Mutating an antibody Fv against the copper-binding protein CusF

The target is CusF from Alphaproteobacteria: MKGMSGMAGMDKKAPAAKTGQGVGVITAIDAKANKLTIQHGPIPAVGWPAMTVAFKANPPTLLRGLRVGQRIGFDVKTQGMAAEVTAVRPQ

The starting design pairs a VH and a VL domain: VH: EVQLLESGPELVRLGASVKVSCKASGYISGEYVDYWVKQSHGKSLEWIGYILPDFDKTSYNQKFKGKATLTVDKSSSTAFMHLNSLTSEDSAVYYCARHFTDPTTGEEVWYWGQGTSVTVSS VL: DIVMTQAAPSVPVTPGESVSISCRSSKSLYIPDYGNSLYWFLQRPGQSPQLLIYRASNRASGVPDRFSGSGSGTAFTLRISKVEAEDVGVYYCMQRSGGRLTFGGGTKLDVK

Backbone model:
């Protein structure tokens, strides 16, 4: 927390953020929509089975240099219904 | 579209080891997860672990850590499960299974091997 | 771990009648943007499990339309209308959240 009062109030009301690491294959990239679709294996830390999900990338610059068909490791952050990819690594 | 063929029945001694194979034939376009499942006589199914062959990743049910080891030989499309230090509680039918979800349609398919009976004799 | 409970170990039925088989989970199986990670399998005598229903309510390819699934969260039902003699076997619910599979104890359909 950066110490701002707005951030503290939001943390009191929001569900806890969860993070996890997954592996998968990129099946689509939509740079204009800032989306990365991954057919991934299970991600136990966030309670996910193997599935295919379109994620927002944060930061959007993570999409640079990625290609459809590429095998990746990735970090995900979830909060409630929202999920974002926060890191990508070649596999 | 995929067929999973397991190795045949095993009669093994207390304290020995056994290796069950699961050969896949056929084709899937995309990523899948391979599972191993135990069914003791007259009982429900119990998950042993999974493997992601394209990533060389495994995960185990804590109950089977140290008991089971899952490997894959990609060149022969064959998965293996090794069970060590066998006891009578290890007598069961062991299944391999493959789960695939079509990433476009969301349709799901489960393929199952025919099962491998392992009988541990005293 | 998520515990899967099938309260009825067996259900008697007369051919042509309908039956419902219940399954409960100790935690919600709902996953946003995916659905409920809940599956129904039939294991006929001497055979491997066969998928009937995926994600709680979707009938697998080749499964007759007399099989249907419903429910969400922690409570799920498999319904079989117009039961046939070939429907004998043990019906299992299963969840796969987090990549971990857990199965219910099974419900045997006793077709008279």
């Amino acid at each position: 927390m950066k110490g701002m009062s707005g951030m503290a109030g939001m943390d009191k009301k929001a569900p806890a953020a969860k993070t996890g690491q997954g592996v998968g294959v990129i099946t689509a990239i939509d740079a204009k929509a800032n989306k990365l679709t991954i057919q991934h294996g299970p991600i136990p830390a966030v309670g996910w089975p193997a599935m295919t999900v379109a994620f927002k990338a944060n930061p959007p610059t993570l999409l640079r240099g990625l290609r459809v068909g590429q095998r990746i490791g990735f970090d995900v952050k979830t909060q409630g219904m929202a999920a974002e990819v926060t890191a990508v690594r070649p596999q | 579209e995929v067929q999973l063929l397991e190795s045949g029945p095993e009669l093994v001694r207390l304290g020995a080891s056994v290796k069950v194979s699961c050969k896949a034939s056929g084709y899937i376009s995309g990523e899948y997860v391979d599972y191993w499942v135990k069914q003791s006589h007259g009982k429900s199914l119990e998950w042993i672990g999974y493997i992601l062959p394209d990533f060389d990743k495994t995960s185990y049910n804590q109950k089977f850590k140290g008991k089971a080891t899952l490997t894959v030989d990609k060149s022969s499309s064959t998965a293996f499960m090794h069970l060590n230090s066998l006891t009578s509680e290890d007598s069961a039918v062991y299944y391999c299974a493959r789960h695939f979800t079509d990433p476009t349609t969301g349709e799901e398919v489960w393929y199952w091997g025919q099962g491998t009976s392992v009988t541990v004799s005293s | 771990d998520i515990v899967m409970t099938q309260a009825a170990p067996s259900v008697p039925v007369t051919p042509g009648e309908s039956v419902s088989i219940s399954c409960r989970s100790s935690k919600s199986l709902y996953i946003p943007d995916y659905g409920n990670s809940l599956y129904w399998f039939l294991q006929r005598p001497g055979q491997s499990p066969q998928l009937l229903i995926y994600r709680a309510s979707n009938r697998a390819s080749g499964v007759p339309d007399r099989f249907s699934g419903s429910g969400s969260g922690t409570a799920f039902t498999l319904r079989i209308s117009k039961v046939e003699a070939e429907d004998v076997g043990v019906y299992y619910c299963m969840q796969r959240s987090g990549g971990r599979l857990t199965f219910g104890g099974g419900t045997k359909l006793d077709v008279k």

Numbering runs sequentially along each chain, with no antibody scheme. VH and VL mark the binder's residues; all others are CusF's. Structures and outcomes alike come from computation, and no assay stands behind them.

At the start, VH Glu31 lies against Val25 and Gln39, hydrogen bonding to the latter through its backbone, and VH Pro103 also meets Gln39. In CDR-H2, VH Tyr50 and VH Leu52 cover the Gly41–Pro42 loop, VH Asp54 forms a salt bridge with Arg71, and VH Phe55 rests on Val23, Gly24, Arg71 and Gln91. VL grips the stretch from Gly47 to Met51 and reaches Met81. Each design is compared with the parent, the best so far, which is retained until something beats it.

1. Q: Only variants predicted to bind better are worth making. Does threonine in place of VL Gly98 qualify? A: It doesn't; predicted binding falls sharply. This CDR-L3 glycine shares a backbone hydrogen bond with Gly47, and the variant has no reliable pose. Threonine branches close to the backbone and may hinder the loop shape behind that bond.

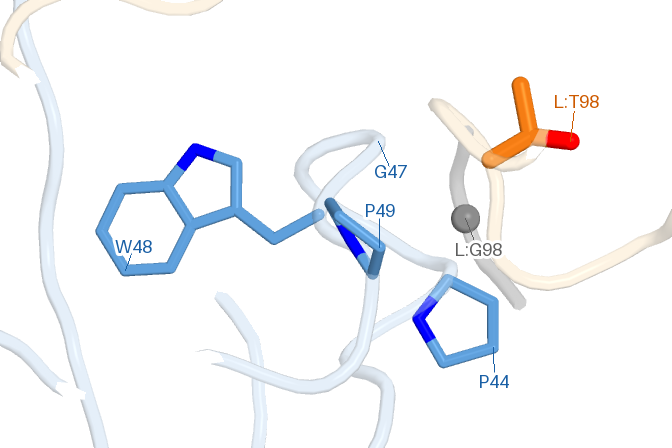
Threonine in place of VL Gly98, overlaid on the parent's pose near CusF Gly47 and Trp48, with the old side chain gray, the new orange and target residues blue. The close-ups each come from a single predicted structure, whose polar contacts are dashed; only those that persist from model to model count as bonds in the text.

2. Q: Would leucine in place of VL Gly98 be a step backward? A: Yes, predicted binding worsens greatly. No dependable pose replaces the one with the Gly47 bond. Leucine branches farther out than threonine, so branching beside the backbone cannot be the whole explanation.

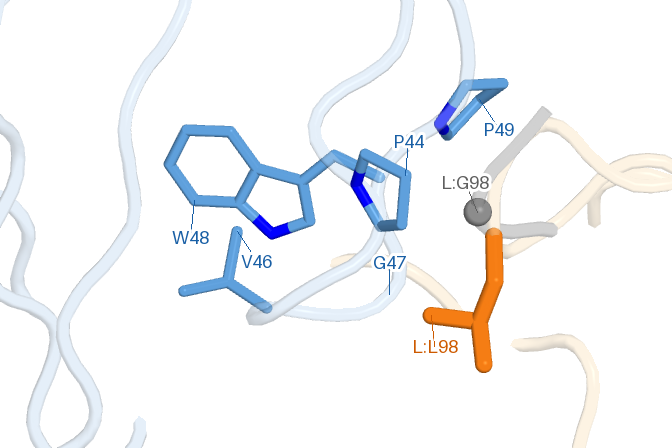
Leucine in place of VL Gly98, overlaid on the parent's pose near CusF Pro44 and Gly47.

3. Q: Is CusF expected to be bound less tightly with phenylalanine in place of VL Tyr30? A: No, about equally tightly. This CDR-L1 tyrosine only grazes Met81, and phenylalanine makes no lasting contact. The hydroxyl appears to contribute little.

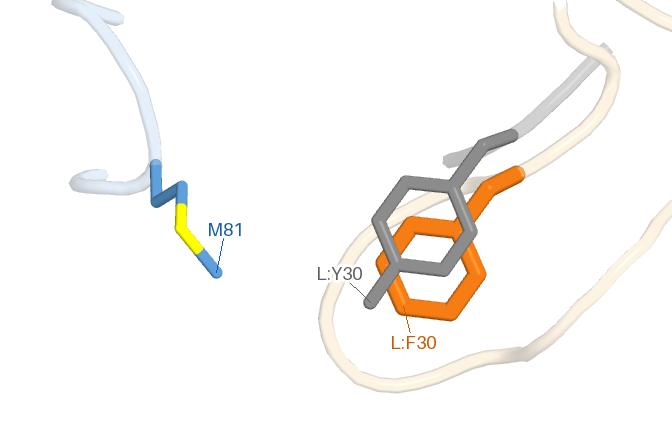
Phenylalanine in place of VL Tyr30, with CusF Met81.

4. Q: Does the design with lysine in place of VH Tyr50 and phenylalanine in place of VH Leu52 outperform the parent? A: No, it is predicted to underperform by far. Both original residues lie on Pro42, the leucine also on Gly41, and the variant cannot be placed with confidence. Charge beside a nonpolar proline or added bulk could be responsible; the pair does not tell us which.

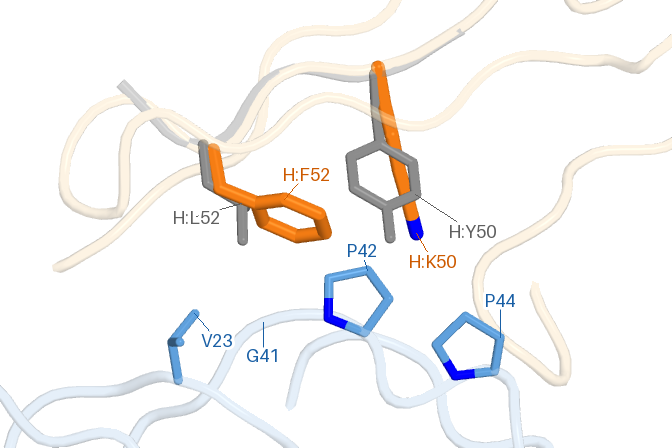
Lysine in place of VH Tyr50 and phenylalanine in place of VH Leu52, overlaid on the parent's pose near CusF Gly41 and Pro42.

5. Q: Rate tryptophan in place of VH Leu52: helps, hurts or neutral? A: It hurts predicted binding. Leucine's contacts with Gly41 and Pro42 vanish, and tryptophan finds no stable partner. The pose shifts, and VH Pro103 leaves Gln39. The large ring system probably does not fit against this loop.

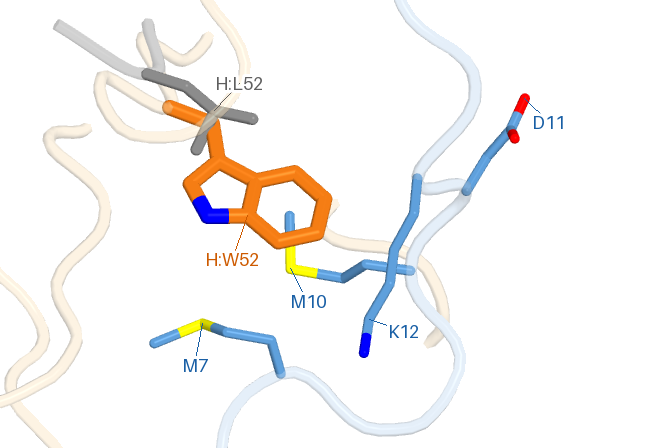
Tryptophan in place of VH Leu52, with the old binder overlaid on the new pose near CusF Met7, Met10, Asp11 and Lys12.

6. Q: On a budget for improvements only, does phenylalanine in place of VH Tyr50, with serine in place of VL Asp33, qualify? A: It doesn't; computed binding drops steeply. The tyrosine sits on Pro42, the aspartate has no regular target contact, and no trustworthy pose emerges. The hydroxyl may matter, or the aspartate may support CDR-L1, but neither is tested alone.

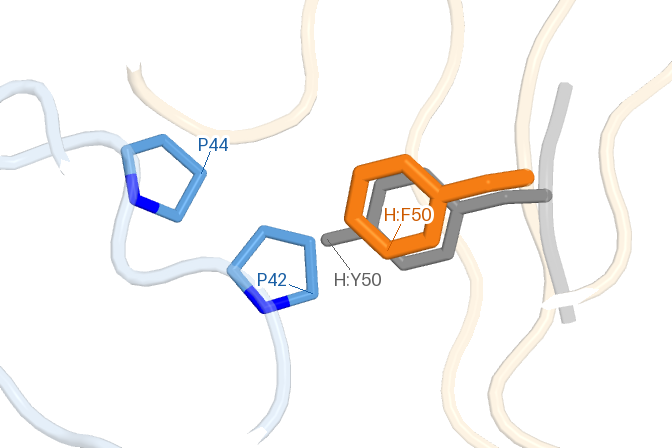
Phenylalanine in place of VH Tyr50, with CusF Pro42 and Pro44.

7. Q: Would tryptophan in place of VH Phe55, with glutamate in place of VL Tyr34, be a step backward? A: Yes, a long one in the prediction, leaving the pose uncertain. The mutations enlarge the ring on Val23 and Gly24 and put a charge where tyrosine covers Pro49 and Met51. Either could disrupt nonpolar packing.

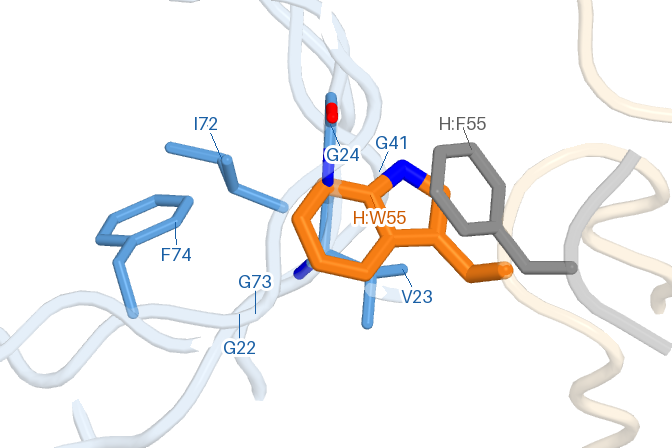
Tryptophan in place of VH Phe55, overlaid on the parent's pose near CusF Val23, Gly24 and Ile72.

8. Q: Will modelled binding be looser with isoleucine in place of VL Pro32? A: Yes, much looser. Proline lies against Met81, whereas the variant settles into no convincing pose. Isoleucine is also hydrophobic, so the loss may reflect proline's shape or its stiffening of CDR-L1.

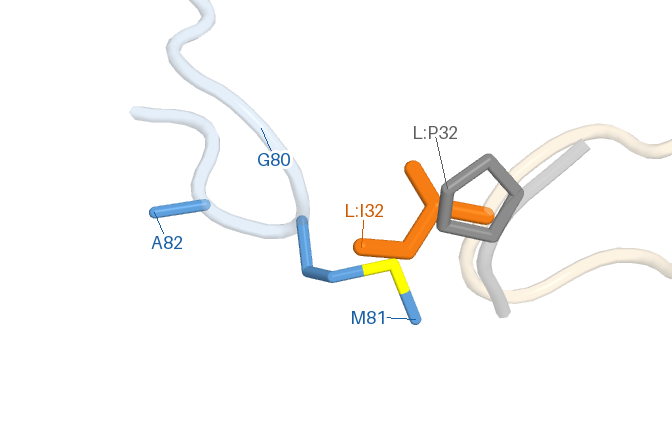
Isoleucine in place of VL Pro32, overlaid on the parent's pose near CusF Met81.

9. Q: Is it fair to say that aspartate in place of VH Gly30 beats the parent? A: No, its predicted binding is far poorer. This CDR-H1 glycine merely brushes Gln39, and the variant has no reliable placement. So faint a contact does not explain the loss; the loop may need glycine's flexibility.

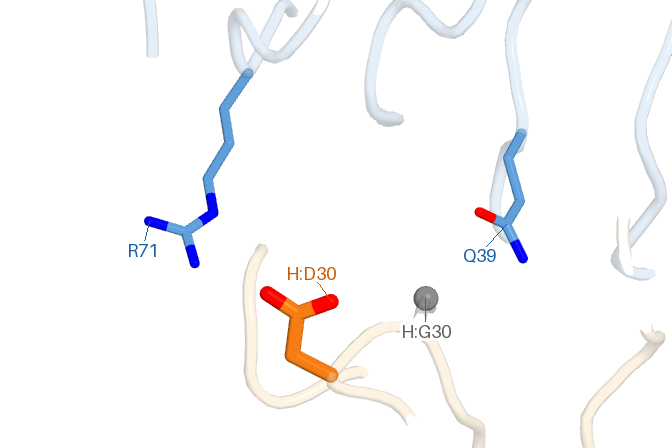
Aspartate in place of VH Gly30, overlaid on the parent's pose near CusF Gln39 and Arg71.

10. Q: Rate tyrosine in place of VH Phe55, together with methionine in place of VL Tyr30. A: The pair hurts predicted binding severely, and the pose becomes doubtful. One mutation adds a hydroxyl to the ring on Val23 and Gly24; the other removes a ring near Met81. The hydroxyl may be hard to bury, but design 3 kept the VL ring, so it does not clear methionine.

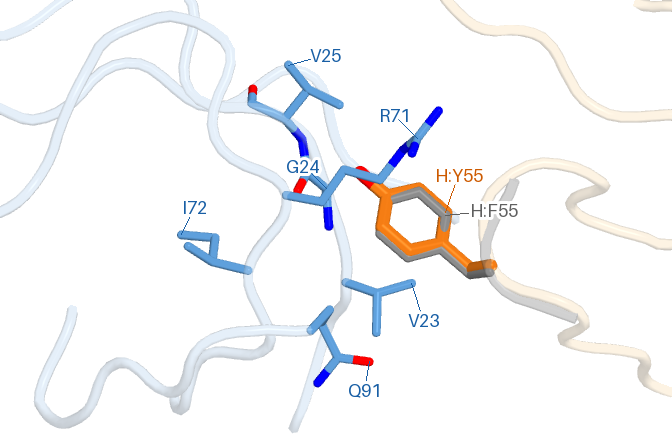
Tyrosine in place of VH Phe55, overlaid on the parent's pose near CusF Val23, Gly24, Arg71 and Gln91.

11. Q: Does asparagine in place of VL Gly98 qualify as an improvement worth paying for? A: It doesn't; expected binding plunges, with no credible pose to show the Gly47 bond. Asparagine can often adopt glycine-like backbone angles, yet fares like threonine and leucine. In this parent, glycine's smallness may matter too.

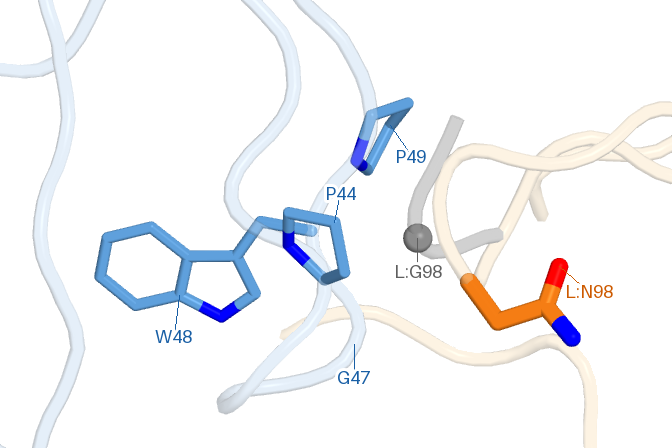
Asparagine in place of VL Gly98, overlaid on the parent's pose near CusF Gly47 and Trp48.

12. Q: Would leucine in place of VH Phe55 set the binder back? A: Yes, predicted binding worsens greatly. The ring's contacts with Val23, Gly24, Arg71 and Gln91 give way to an unresolved pose. This single mutation suggests that hydrophobicity is insufficient: a flat ring may be needed to lie over the surface that Gly24 leaves open.

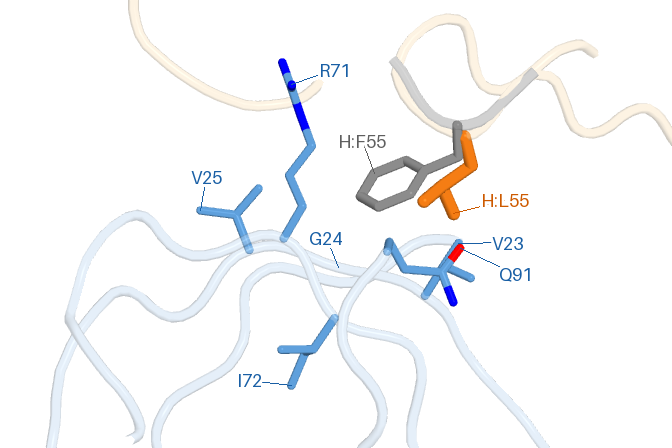
Leucine in place of VH Phe55, overlaid on the parent's pose near CusF Val23, Gly24, Arg71 and Gln91.

13. Q: Is CusF predicted to be held less tightly with leucine in place of VL Ser97 and valine in place of VL Gly98? A: Yes, far less tightly. Serine skims Gly47 and glycine bonds to it, but the variant lacks a dependable pose. Earlier results make valine the likelier cause, though it is not isolated.

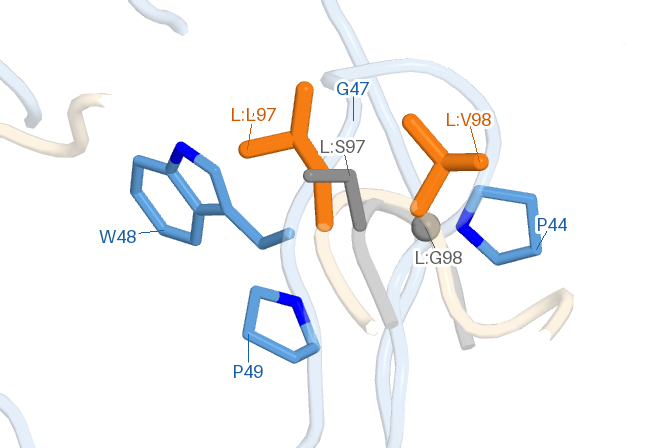
Leucine in place of VL Ser97 and valine in place of VL Gly98, overlaid on the parent's pose near CusF Gly47 and Pro49.

14. Q: Does isoleucine in place of VH Glu31 outperform the parent? A: Yes, in predicted binding it does. Isoleucine retains the packing on Val25 and Gln39 and the backbone bond to Gln39, and adds Gly24, although VH Leu52 loses touch with Pro42. A hydrophobic side chain probably suits this uncharged strand surface better than a carboxylate. This design becomes the parent.

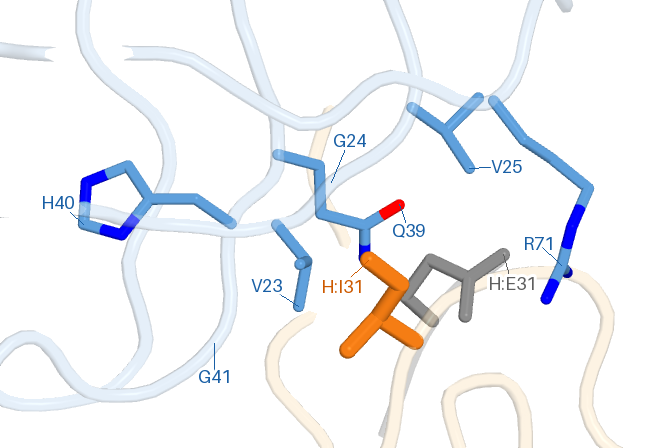
Isoleucine in place of VH Glu31, with CusF Gly24, Val25 and Gln39.

15. Q: Does isoleucine in place of VH Val33 help, hurt or do neither? A: It hurts computed binding. The longer CDR-H1 side chain keeps valine's contact with Pro42 and reaches Ala50, but VH Pro103 loses a contact it has with Thr52 in this parent. The extra carbon may nudge CDR-H3 aside, so a local gain can cost more elsewhere.

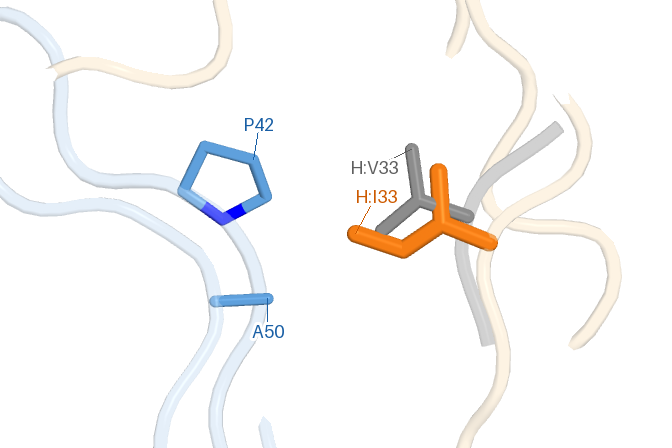
Isoleucine in place of VH Val33, with CusF Pro42 and Ala50.

16. Q: With funds only for better binders, does glycine in place of VH Asp102 qualify? A: It qualifies; predicted binding goes up. Aspartate has no consistent target contact, whereas glycine's backbone hydrogen bonds to Gln39 and Thr52. VH Thr101 now meets Met51, and VH Pro103 trades Gln39 and Thr52 for packing and a backbone bond at Thr27. Removing the side chain seems to let CDR-H3 settle against the strands. This is the new parent, with VH Ile31 retained.

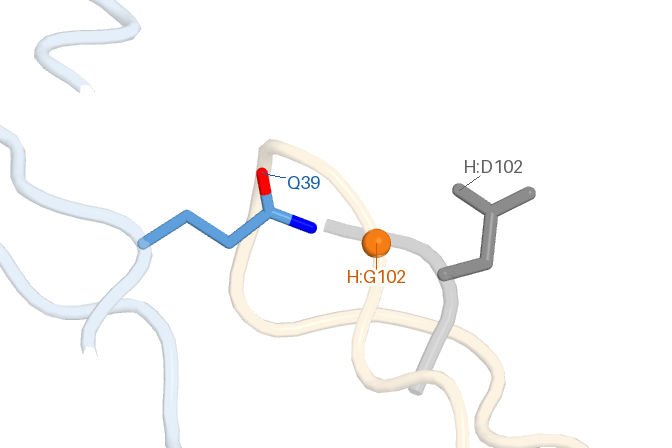
Glycine in place of VH Asp102, with CusF Gln39.

17. Q: Would threonine in place of VL Asp33, with tyrosine in place of VL Gly98, be a step backward? A: No, the prediction is more like standing still. Aspartate grazes Val53 and Ala54, threonine only Val53. Tyrosine preserves the Gly47 backbone bond and lies against Pro44 and Gly47. Glycine is therefore not indispensable: ring packing, the partner mutation or the improved parent may compensate. Neither mutation is kept.

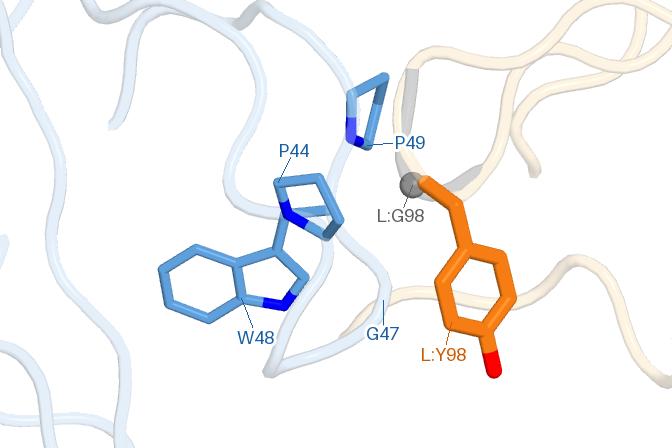
Tyrosine in place of VL Gly98, with CusF Pro44 and Gly47.

18. Q: Will predicted binding be less tight with aspartate in place of VL Arg96 and leucine in place of VL Ser97? A: No, tighter. Aspartate stays on Pro49 but gives up arginine's hydrogen bond to the Ala50 backbone. Leucine adds a glancing contact with Trp48 to serine's with Gly47 and Pro49. VL Gly98 gains a backbone bond with Trp48, and VH Thr101 reaches Ala50. CDR-L3 may sit closer without the long arginine, but neither mutation can claim the credit alone. Both are kept.

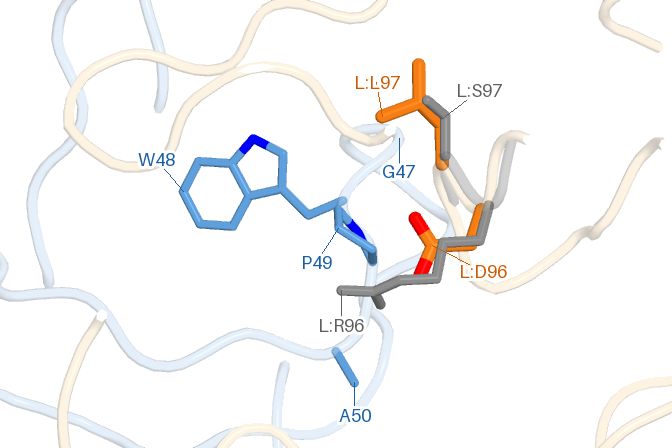
Aspartate in place of VL Arg96 and leucine in place of VL Ser97, with CusF Gly47, Trp48, Pro49 and Ala50.

Design 18 is the best overall, carrying VH Ile31, VH Gly102, VL Asp96 and VL Leu97. It is predicted to bind far better than the start, with a confidently modelled interface.

Its sequence is: VH: EVQLLESGPELVRLGASVKVSCKASGYISGIYVDYWVKQSHGKSLEWIGYILPDFDKTSYNQKFKGKATLTVDKSSSTAFMHLNSLTSEDSAVYYCARHFTGPTTGEEVWYWGQGTSVTVSS VL: DIVMTQAAPSVPVTPGESVSISCRSSKSLYIPDYGNSLYWFLQRPGQSPQLLIYRASNRASGVPDRFSGSGSGTAFTLRISKVEAEDVGVYYCMQDLGGRLTFGGGTKLDVK

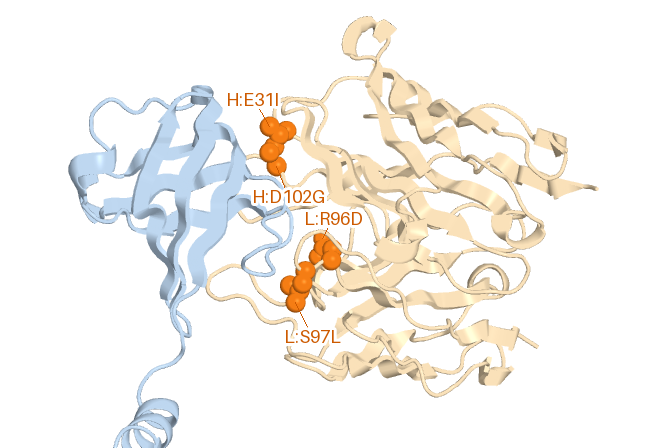
The final complex, with CusF pale blue, the binder pale orange and side chains that differ from the start as orange spheres.

For CusF, the predictions favor close nonpolar packing held by backbone hydrogen bonds. On VH, they favor hydrophobic Ile31 against Val25, Gln39 and His40, Phe55 over Val23 and Gly24, and Tyr50, Leu52 and compact Val33 around Pro42, with Asp54 still paired to Arg71. VH Gly102 lets the CDR-H3 backbone bond to Gln39 and Thr52. On VL, Ile31 and Tyr34 cover the nonpolar surface around Met51, and Pro32 meets Met81. VL Asp96 and Leu97 are favored as a pair, beside Gly98 bonding to the backbone of Gly47 and Trp48.

The predictions disfavor extra bulk at VH 33 and 52, leucine at VH 55, aspartate at VH 30 and isoleucine at VL 32. Threonine, leucine and asparagine at VL 98 all fare poorly in the starting design, and tyrosine only breaks even in a later pair, so glycine remains the safer choice.